# Designing a minibinder against RNA polymerase subunit sigma-24

The target, sigma-24 from the Parcubacteria group (possibly a single domain of it): MSEQNEQPKDEEVLKMALEEPSYFSVLIDRYQGPFLKTSFGIVRSRQEAEDVVQETFTKIYLNGARFKKQPDAQFKSWAYKILINTSFTHYQKLKRTRGKTEYLDSLLYNGEDPVAESSDFATVHDAKEQIAETIAKMPEHLGRLLKLYYLEDMSYQSIAEAEEISMSTLKMRLFRAKKLFRKLSDE

The starting binder, 87 residues long: DILEELKEGLEELLEKYKKEGEKPPAEFAEDLIEEVDEQEDDSKEEILELLIFMMDQANDFIDEIDEEFVEDFKNIFVDVYVSVIFQ

Folding the sequences together gives this model.
Amino acid sequence: MSEQNEQPKDEEVLKMALEEPSYFSVLIDRYQGPFLKTSFGIVRSRQEAEDVVQETFTKIYLNGARFKKQPDAQFKSWAYKILINTSFTHYQKLKRTRGKTEYLDSLLYNGEDPVAESSDFATVHDAKEQIAETIAKMPEHLGRLLKLYYLEDMSYQSIAEAEEISMSTLKMRLFRAKKLFRKLSDE
Amino acid sequence: DILEELKEGLEELLEKYKKEGEKPPAEFAEDLIEEVDEQEDDSKEEILELLIFMMDQANDFIDEIDEEFVEDFKNIFVDVYVSVIFQ
């Protein structure tokens, strides 16, 4: 007559995994996909997102006893805080090595691995054409800012002077331009 | 409801930095509040994407709005992001 819950709660699985590590695979099965999606949205690199997710599960495992001592704490909230903090730590490391064009190109993909066996030179040319096509779909004032900042590598100050707008206006127009660029690339 | 939660967090951040007299962080918070007000699509996917873009922008301008603001905003981001994931 009654149906029983067949899947233990995350908190119970963690408790079991603290005594028998093999149970931790249940949490990995539940969260690896959603974690990868979230992390990729932040770091915009498939390889880095996989590293973040692995590091996140390691931190969850190593700090599980500390979580267990917190009554009323929810595993999902705690785990996502770890994931997000770890993602931004990796993002800051990536910031200095990733080119502006590479970052903008990363917005064209929704978690798919775009890398194929091809020459790096051919890949760069294809990305710039794809970026230019997407920019062409945008209102000119927004597309122009993406071009100046990401493709022509102009400083914020130089752009603000050339466009005769404040730094504050430039920052928020770039924000809106990136958001629209991402949306148009999904269509 | 989730967009209202985000707005309330941003308003608290705005008031903190206004009180401290720090113009670039306060102006950045005002701009983010405006983006929340202008957000028309309140689906889970769109709100999560908005949050990620806001945090990306905060990191891009960390030298101008300082690390304290970025850490404060990260706390708001995490709380709201988790709220979206669960409801």
């Amino acid at each position: 007559m009654s149906e029983q819950n067949e899947q233990p709660k995350d908190e119970e699985v963690l408790k079991m995994a603290l005594e028998e590590p093999s149970y931790f695979s249940v949490l990995i099965d539940r969260y690896q996909g959603p974690f990868l999606k979230t992390s990729f949205g932040i770091v915009r690199s498939r390889q880095e997102a996989e590293d973040v997710v692995q590091e996140t599960f390691t931190k969850i495992y190593l700090n599980g006893a500390r979580f267990k001592k917190q009554p009323d704490a929810q595993f999902k909230s705690w785990a996502y805080k770890i994931l997000i903090n770890t993602s931004f730590t990796h993002y800051q490391k990536l910031k200095r090595t990733r080119g502006k064009t590479e970052y903008l190109d990363s917005l064209l993909y929704n978690g798919e691995d775009p890398v194929a066996e091809s020459s790096d030179f051919a890949t760069v040319h294809d990305a710039k054409e794809q970026i230019a096509e997407t920019i062409a779909k945008m209102p000119e004032h927004l597309g122009r800012l993406l071009k100046l900042y990401y493709l022509e590598d102009m400083s914020y100050q130089s752009i603000a002077e050339a466009e005769e707008i404040s730094m504050s206006t430039l920052k928020m127009r770039l924000f809106r331009a990136k958001k629209l660029f991402r949306k148009l690339s999904d269509e | 409801d989730i967009l209202e939660e985000l707005k309330e967090g941003l308003e608290e951040l705005l008031e903190k930095y206004k009180k401290e007299g720090e113009k670039p962080p306060a102006e950045f918070a005002e701009d983010l509040i405006e983006e929340v007000d202008e957000q028309e699509d309140d689906s889970k996917e769109e709100i999560l994407e908005l949050l990620i873009f806001m945090m990306d922008q905060a990191n891009d301008f960390i030298d101008e709005i300082d690390e304290e603001f970025v850490e404060d905003f990260k706390n708001i981001f995490v709380d709201v992001y988790v709220s979206v994931i669960f409801q």

The site spans several target helices. One side offers I42, Y80, I84 and F88, and the other has M172 and F175 among the basic residues K171, R176, K178, K179 and R182. The binder meets it with helices 2, 3 and 4.

All structures and binding outcomes here are computed, and none is measured. Each round mutates the reference, meaning the best design so far, and is compared with it.

## Round 1: Q39Y+V78D+I85Y

What happens when the binder takes Q39Y+V78D+I85Y?

Predicted binding is reduced. In a binder loop, Y39 rests against target K179 without the hydrogen bond Q39 made. On helix 4, V78 sat against target K81 and I84, which D78 hardly reaches, while Y85 keeps target Y80 and adds a hydrogen bond to T38. A charge beside hydrophobic I84 is a plausible cost, but the mutations cannot be judged separately. The starting design remains the reference.

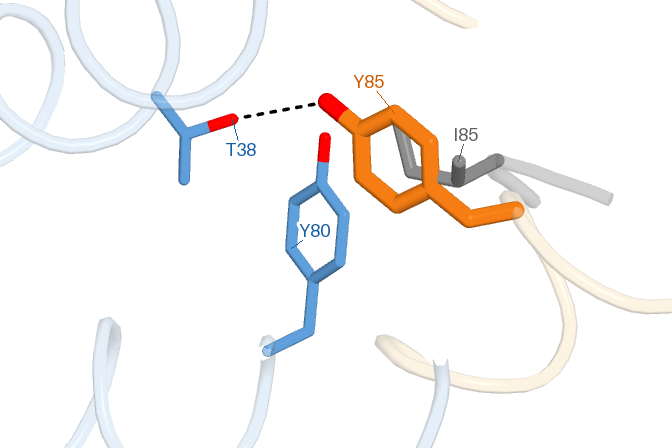
I85Y with target T38 and Y80; close-ups show the old side chain in gray, the new one in orange and target residues in blue. The close-ups each come from a single predicted structure, whose polar contacts are dashed; the text goes by what most predictions agree on, which may be fewer bonds.

## Round 2: D31Y

How does D31Y, on binder helix 2, fare?

It reduces predicted binding and is dropped. D31 hydrogen-bonds to target S168 and touches M172. The tyrosine lies against M172 and F175 but gives up that bond, and binder E34 loses its salt bridge to target R176. The extra aromatic contact apparently cannot replace a small acid near this basic surface.

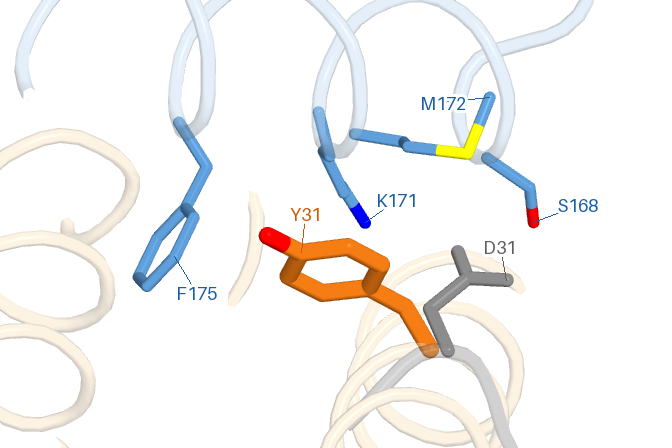
D31Y with target S168, K171, M172 and F175.

## Round 3: E35R+D56E+E64Q

What comes of altering the binder's acids with E35R+D56E+E64Q?

Predicted binding is reduced, and the reference stays. E35 lay against target M172 and F175 and paired with R176, whereas R35 finds no lasting partner. D56 bonded to target Y91, Y103 and K178; the longer E56 pairs with R182 instead. Q64 trades a salt bridge to target K171 for contact with L174 and F175. The binder also shifts position. A poorer charge match is a reasonable explanation, though no single mutation can be blamed.

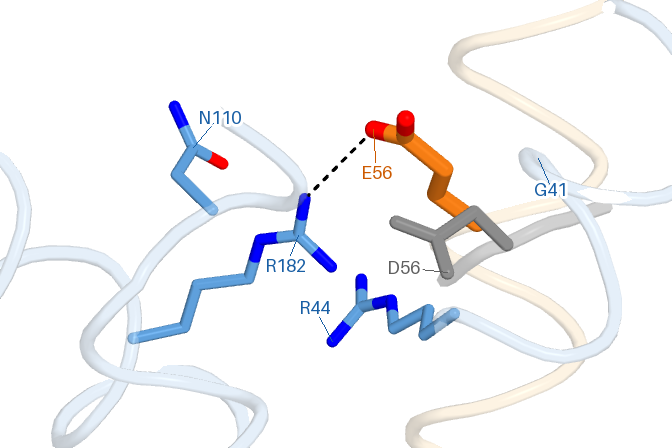
D56E, with the old binder overlaid on the new pose, and target G41, R44, N110 and R182.

## Round 4: F86E

Does F86E, near the binder's C-terminus, make a difference?

Predicted binding is essentially unchanged. F86 rested on target K76 and S77, while E86 only grazes Q74. Binder E34 also loses its salt bridge to target R176. Neither the ring nor that bridge seems to contribute much, and the reference keeps F86.

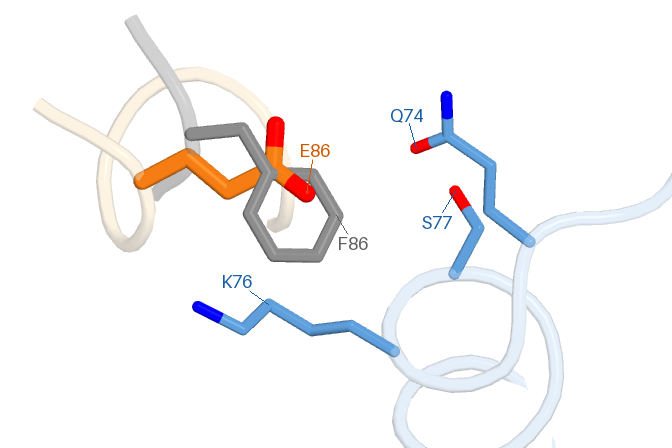
F86E with target Q74, K76 and S77.

## Round 5: Y81K

What does Y81K do on binder helix 4?

This mutation reduces predicted binding. The tyrosine hydrogen-bonds to target T38 and fits against T38, Y80 and I84. Lysine still reaches T38 and I84 but loses the bond and Y80, and binder E64 parts from target K171. A flexible, charged chain probably covers this largely nonpolar patch less well than a ring. Y81 stays.

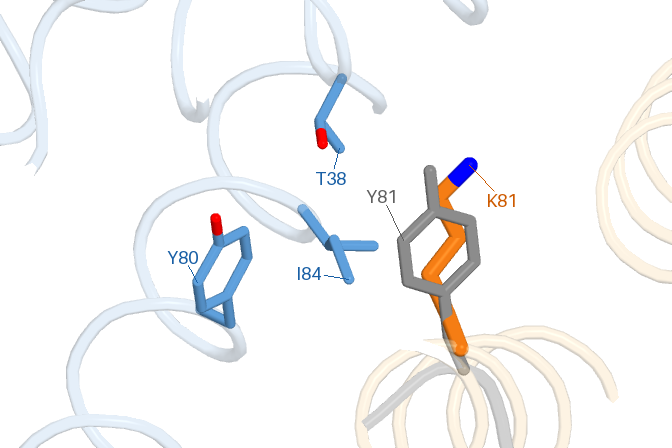
Y81K with target T38, Y80 and I84.

## Round 6: E49L+M55V+D56S

How does binder helix 3 respond to E49L+M55V+D56S?

Predicted binding is sharply reduced, and the set is discarded. In the reference, E49 pairs with target R182, M55 touches F88, and D56 links Y91, Y103 and K178. The mutant cannot be placed reliably on the target, so its contacts are unknown. Removing acids that face basic residues may contribute, as may valine's poor fit in helices.

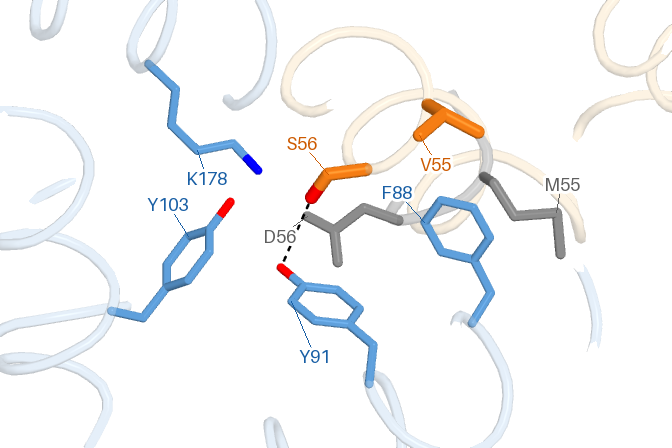
D56S and M55V with target F88, Y91, Y103 and K178.

## Round 7: M55Q+K74L+F86L

What is the effect of M55Q+K74L+F86L, spread over binder helices 3 and 4?

Predicted binding is greatly improved. Q55 lies against target F88 as methionine did, and binder I52 now joins it. L74, like the lysine before it, only brushes target N85. L86 touches target Y80, where F86 touched K76 and S77. These modest changes do not readily explain so large a gain, and none can take the credit alone. All three mutations enter the new reference.

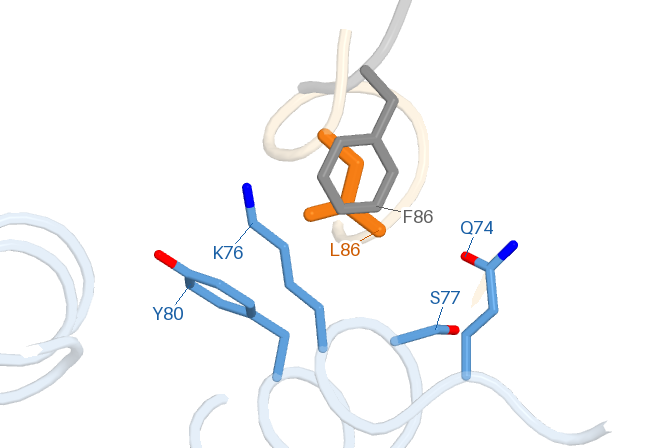
F86L with target Q74, K76, S77 and Y80.

## Round 8: I52F+F77Y+I85Y

What follows from the larger side chains of I52F+F77Y+I85Y?

Predicted binding is reduced. Binder I52 touched target I42 and F88; F52 keeps I42 and reaches R44, Y91 and L107 but leaves F88. Binder Y77 keeps target I84 and also leaves F88. Y85 gains target T38 and Y80, while binder L86 loses Y80. Disturbed packing around F88 may outweigh the new contacts, although binder L74 now touches it. The reference is kept.

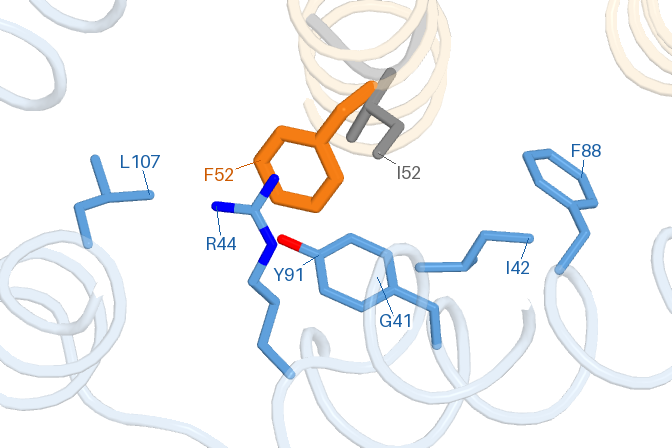
I52F with target G41, I42, R44, F88, Y91 and L107.

## Round 9: I52H+F53V+M54Y

Where does I52H+F53V+M54Y, a run of neighbors on helix 3, lead?

The result is a large reduction in predicted binding, so none is kept. Binder F53 spread across target L107, F175, K178, K179 and R182, but V53 reaches only F175. H52 keeps target I42 and swaps F88 for R182, while Y54 touches F175 as methionine did. Losing the broad ring at 53 is a likely cause, though it is not isolated here.

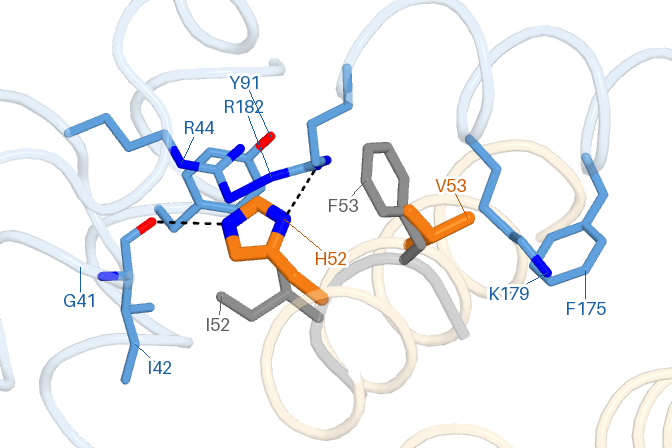
F53V and I52H with target G41, I42, R44, Y91, F175, K179 and R182.

## Round 10: F53L+Q57M+I85P

And if the binder carries F53L+Q57M+I85P?

Predicted binding is reduced, leaving the reference in place. L53 touches target M172 and F175 but not the basic side chains that F53 covered. M57 stays against target K171 yet cannot make the hydrogen bond that Q57 gave to its backbone. Position 85 has no stable contact before or after, though proline can disrupt a helix. The binder shifts on the target, and any of these changes could be responsible.

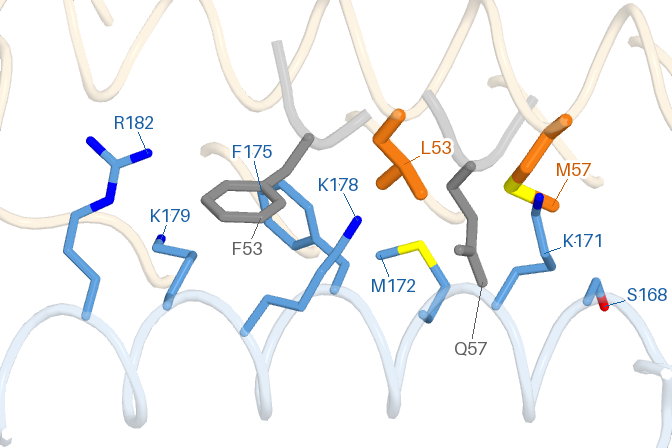
F53L and Q57M with target S168, K171, M172, F175, K178, K179 and R182.

## Round 11: L74N

What does L74N change on binder helix 4?

Predicted binding is improved, and this design becomes the reference. Leucine only skimmed target N85, whereas asparagine hydrogen-bonds to it, which suggests that a neutral amide suits this polar neighbor. Farther away, binder F28 and I65 settle against target K171, and binder E49 loses a salt bridge to R44, so the new bond may be only part of the gain.

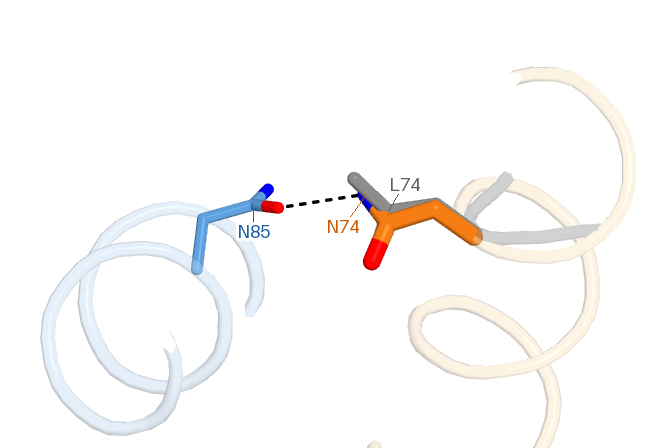
L74N with target N85.

## Round 12: A29L

How does A29L, on binder helix 2, turn out?

Predicted binding is reduced, so A29 stays. Neither side chain makes lasting contact with the target. Even so, binder F28 leaves target K171, and binder Q57 and D60 lose their bonds to K178, while binder E49 regains R44. The effect looks indirect, perhaps because the extra bulk nudges the binder's helices.

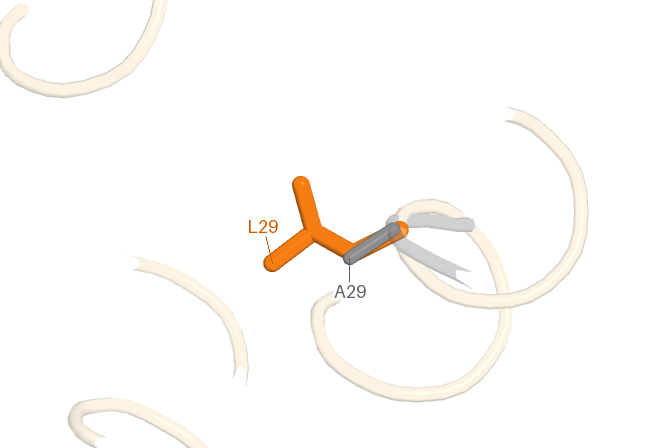
A29L, with no target residue near enough to be drawn.

## Round 13: E35D

What happens when E35D shortens an acid on binder helix 2?

The shorter side chain reduces predicted binding and is not kept. E35 lies along target M172 and F175 and forms a salt bridge with R176; D35 just grazes F175. Binder F28 and I65 also leave target K171, and F61 leaves M167. Since the charge is the same, reach appears to matter here.

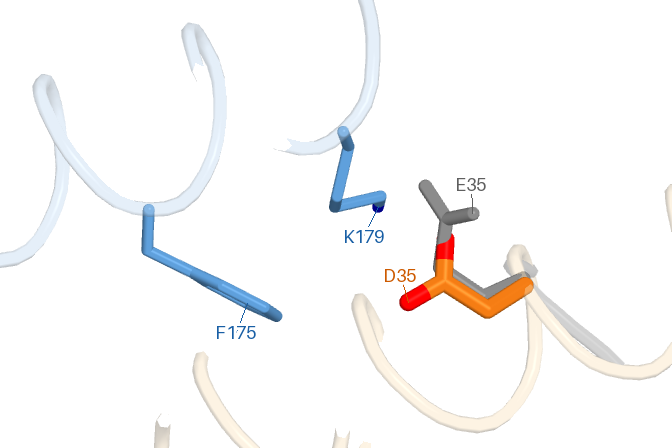
E35D, with the old binder overlaid on the new pose, and target F175 and K179.

## Round 14: E35V+Y81T+V82L

How does the binder do with E35V+Y81T+V82L?

Predicted binding is greatly reduced. V35 keeps target M172 and F175 but has no charge for R176. Binder Y81 touched target I42 and I84, and the smaller T81 reaches only I84. L82 adds target S77 to the Y80 and K81 that valine touched. Earlier single mutations at 35 and 81 also lowered predicted binding, so both are suspects. The reference holds.

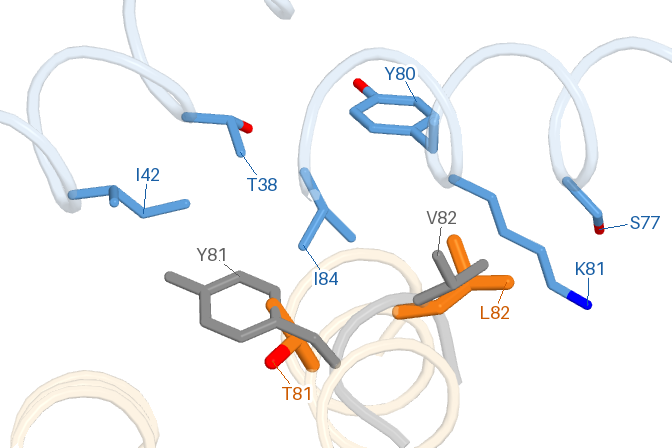
V82L and Y81T with target T38, I42, S77, Y80, K81 and I84.

## Round 15: E35R+F61L+N74D

What does E35R+F61L+N74D bring?

Predicted binding is reduced, and the mutations are left behind. R35 touches target K179 in place of M172, F175 and R176, although binder D31 picks up a salt bridge to R176. L61 loses the hold F61 had on target Y156, M167 and K171, and D74 loses the hydrogen bond to target N85. Each mutation removes contacts, so their shares of the cost are unclear.

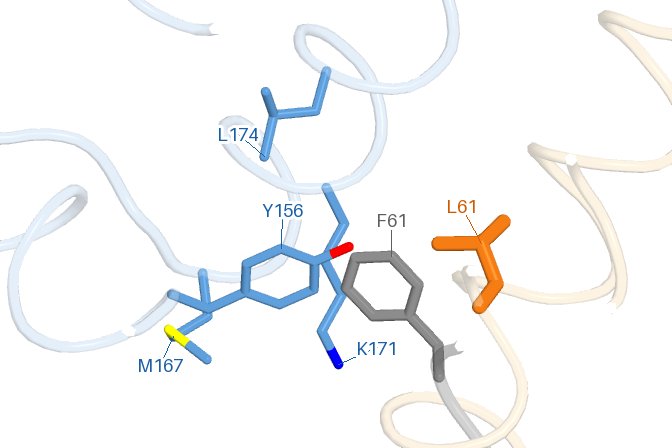
F61L with target Y156, M167, K171 and L174.

## Round 16: F53Y

What does the added hydroxyl of F53Y do on binder helix 3?

It reduces predicted binding, so F53 remains. Y53 still lies against target F175, K178 and R182, and it hydrogen-bonds to the backbone of F175 and K179. However, binder D56 loses its salt bridge to target K178, M54 leaves F175 and F28 leaves K171. Accommodating the hydroxyl may cost the neighbors more than its bonds return.

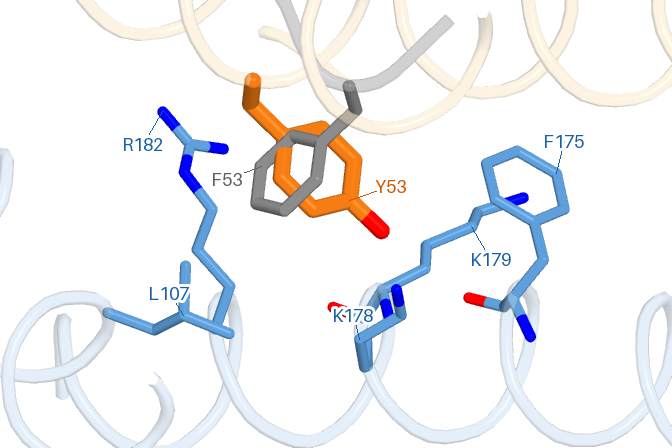
F53Y with target L107, F175, K178, K179 and R182.

## Round 17: E20K

Does reversing a charge in a binder loop with E20K matter?

Predicted binding is about unchanged, and the reference keeps E20. Neither residue has a lasting target contact, which fits the result. Binder D60 loses its salt bridge to target K178 with no evident penalty.

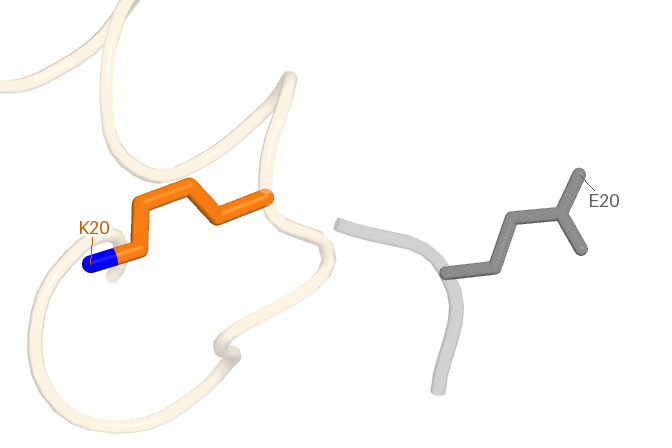
E20K, with the old binder overlaid on the new pose and no target residue near enough to be drawn.

## The final design

The best design comes from round 11 and differs from the start by M55Q+K74N+F86L. Its predicted binding is greatly improved over the start, and its interface is modelled with confidence.

Its sequence: DILEELKEGLEELLEKYKKEGEKPPAEFAEDLIEEVDEQEDDSKEEILELLIFMQDQANDFIDEIDEEFVEDFNNIFVDVYVSVILQ

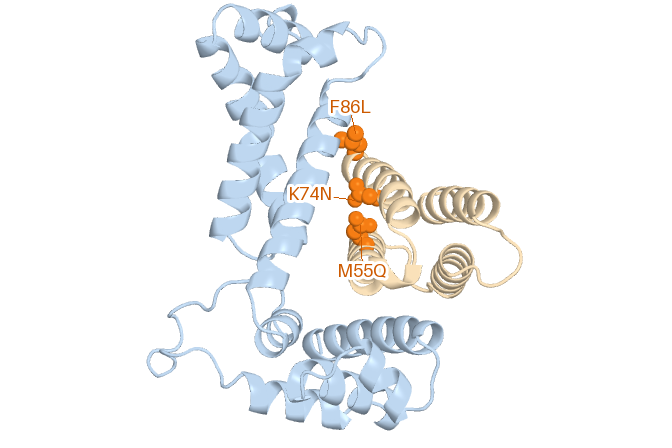
The final complex, with the target in pale blue, the binder in pale orange and side chains that differ from the start as orange spheres.

## What does this target want from a binder?

On the basic side of the site, the predictions favor phenylalanine at binder position 53, lying across target F175 and the chains of K178, K179 and R182. They favor glutamate at 35, long enough to cover M172 and F175 and pair with R176. Every replacement at either position comes with reduced predicted binding. Binder E49, D56, Q57 and F61 also serve this side, with acids for target R182 and K178, an amide for the backbone of K171 and a ring for Y156 and M167, though they are mutated only in combination.

On the other side, the predictions favor tyrosine at binder 81 against target I42 and I84, flanked by hydrophobic F77 and V78, and asparagine at 74 to bond with target N85. Binder Q55 by target F88 and L86 by target Y80 belong to the set with the largest predicted gain, but their separate worth is unknown.

The predictions argue against shortening, neutralizing or reversing the acid at binder 35, giving up the rings at 53 and 81, adding a hydroxyl at 53, and adding bulk at 29 or 31. A new contact is not enough by itself, since several mutations gain one while their neighbors lose others.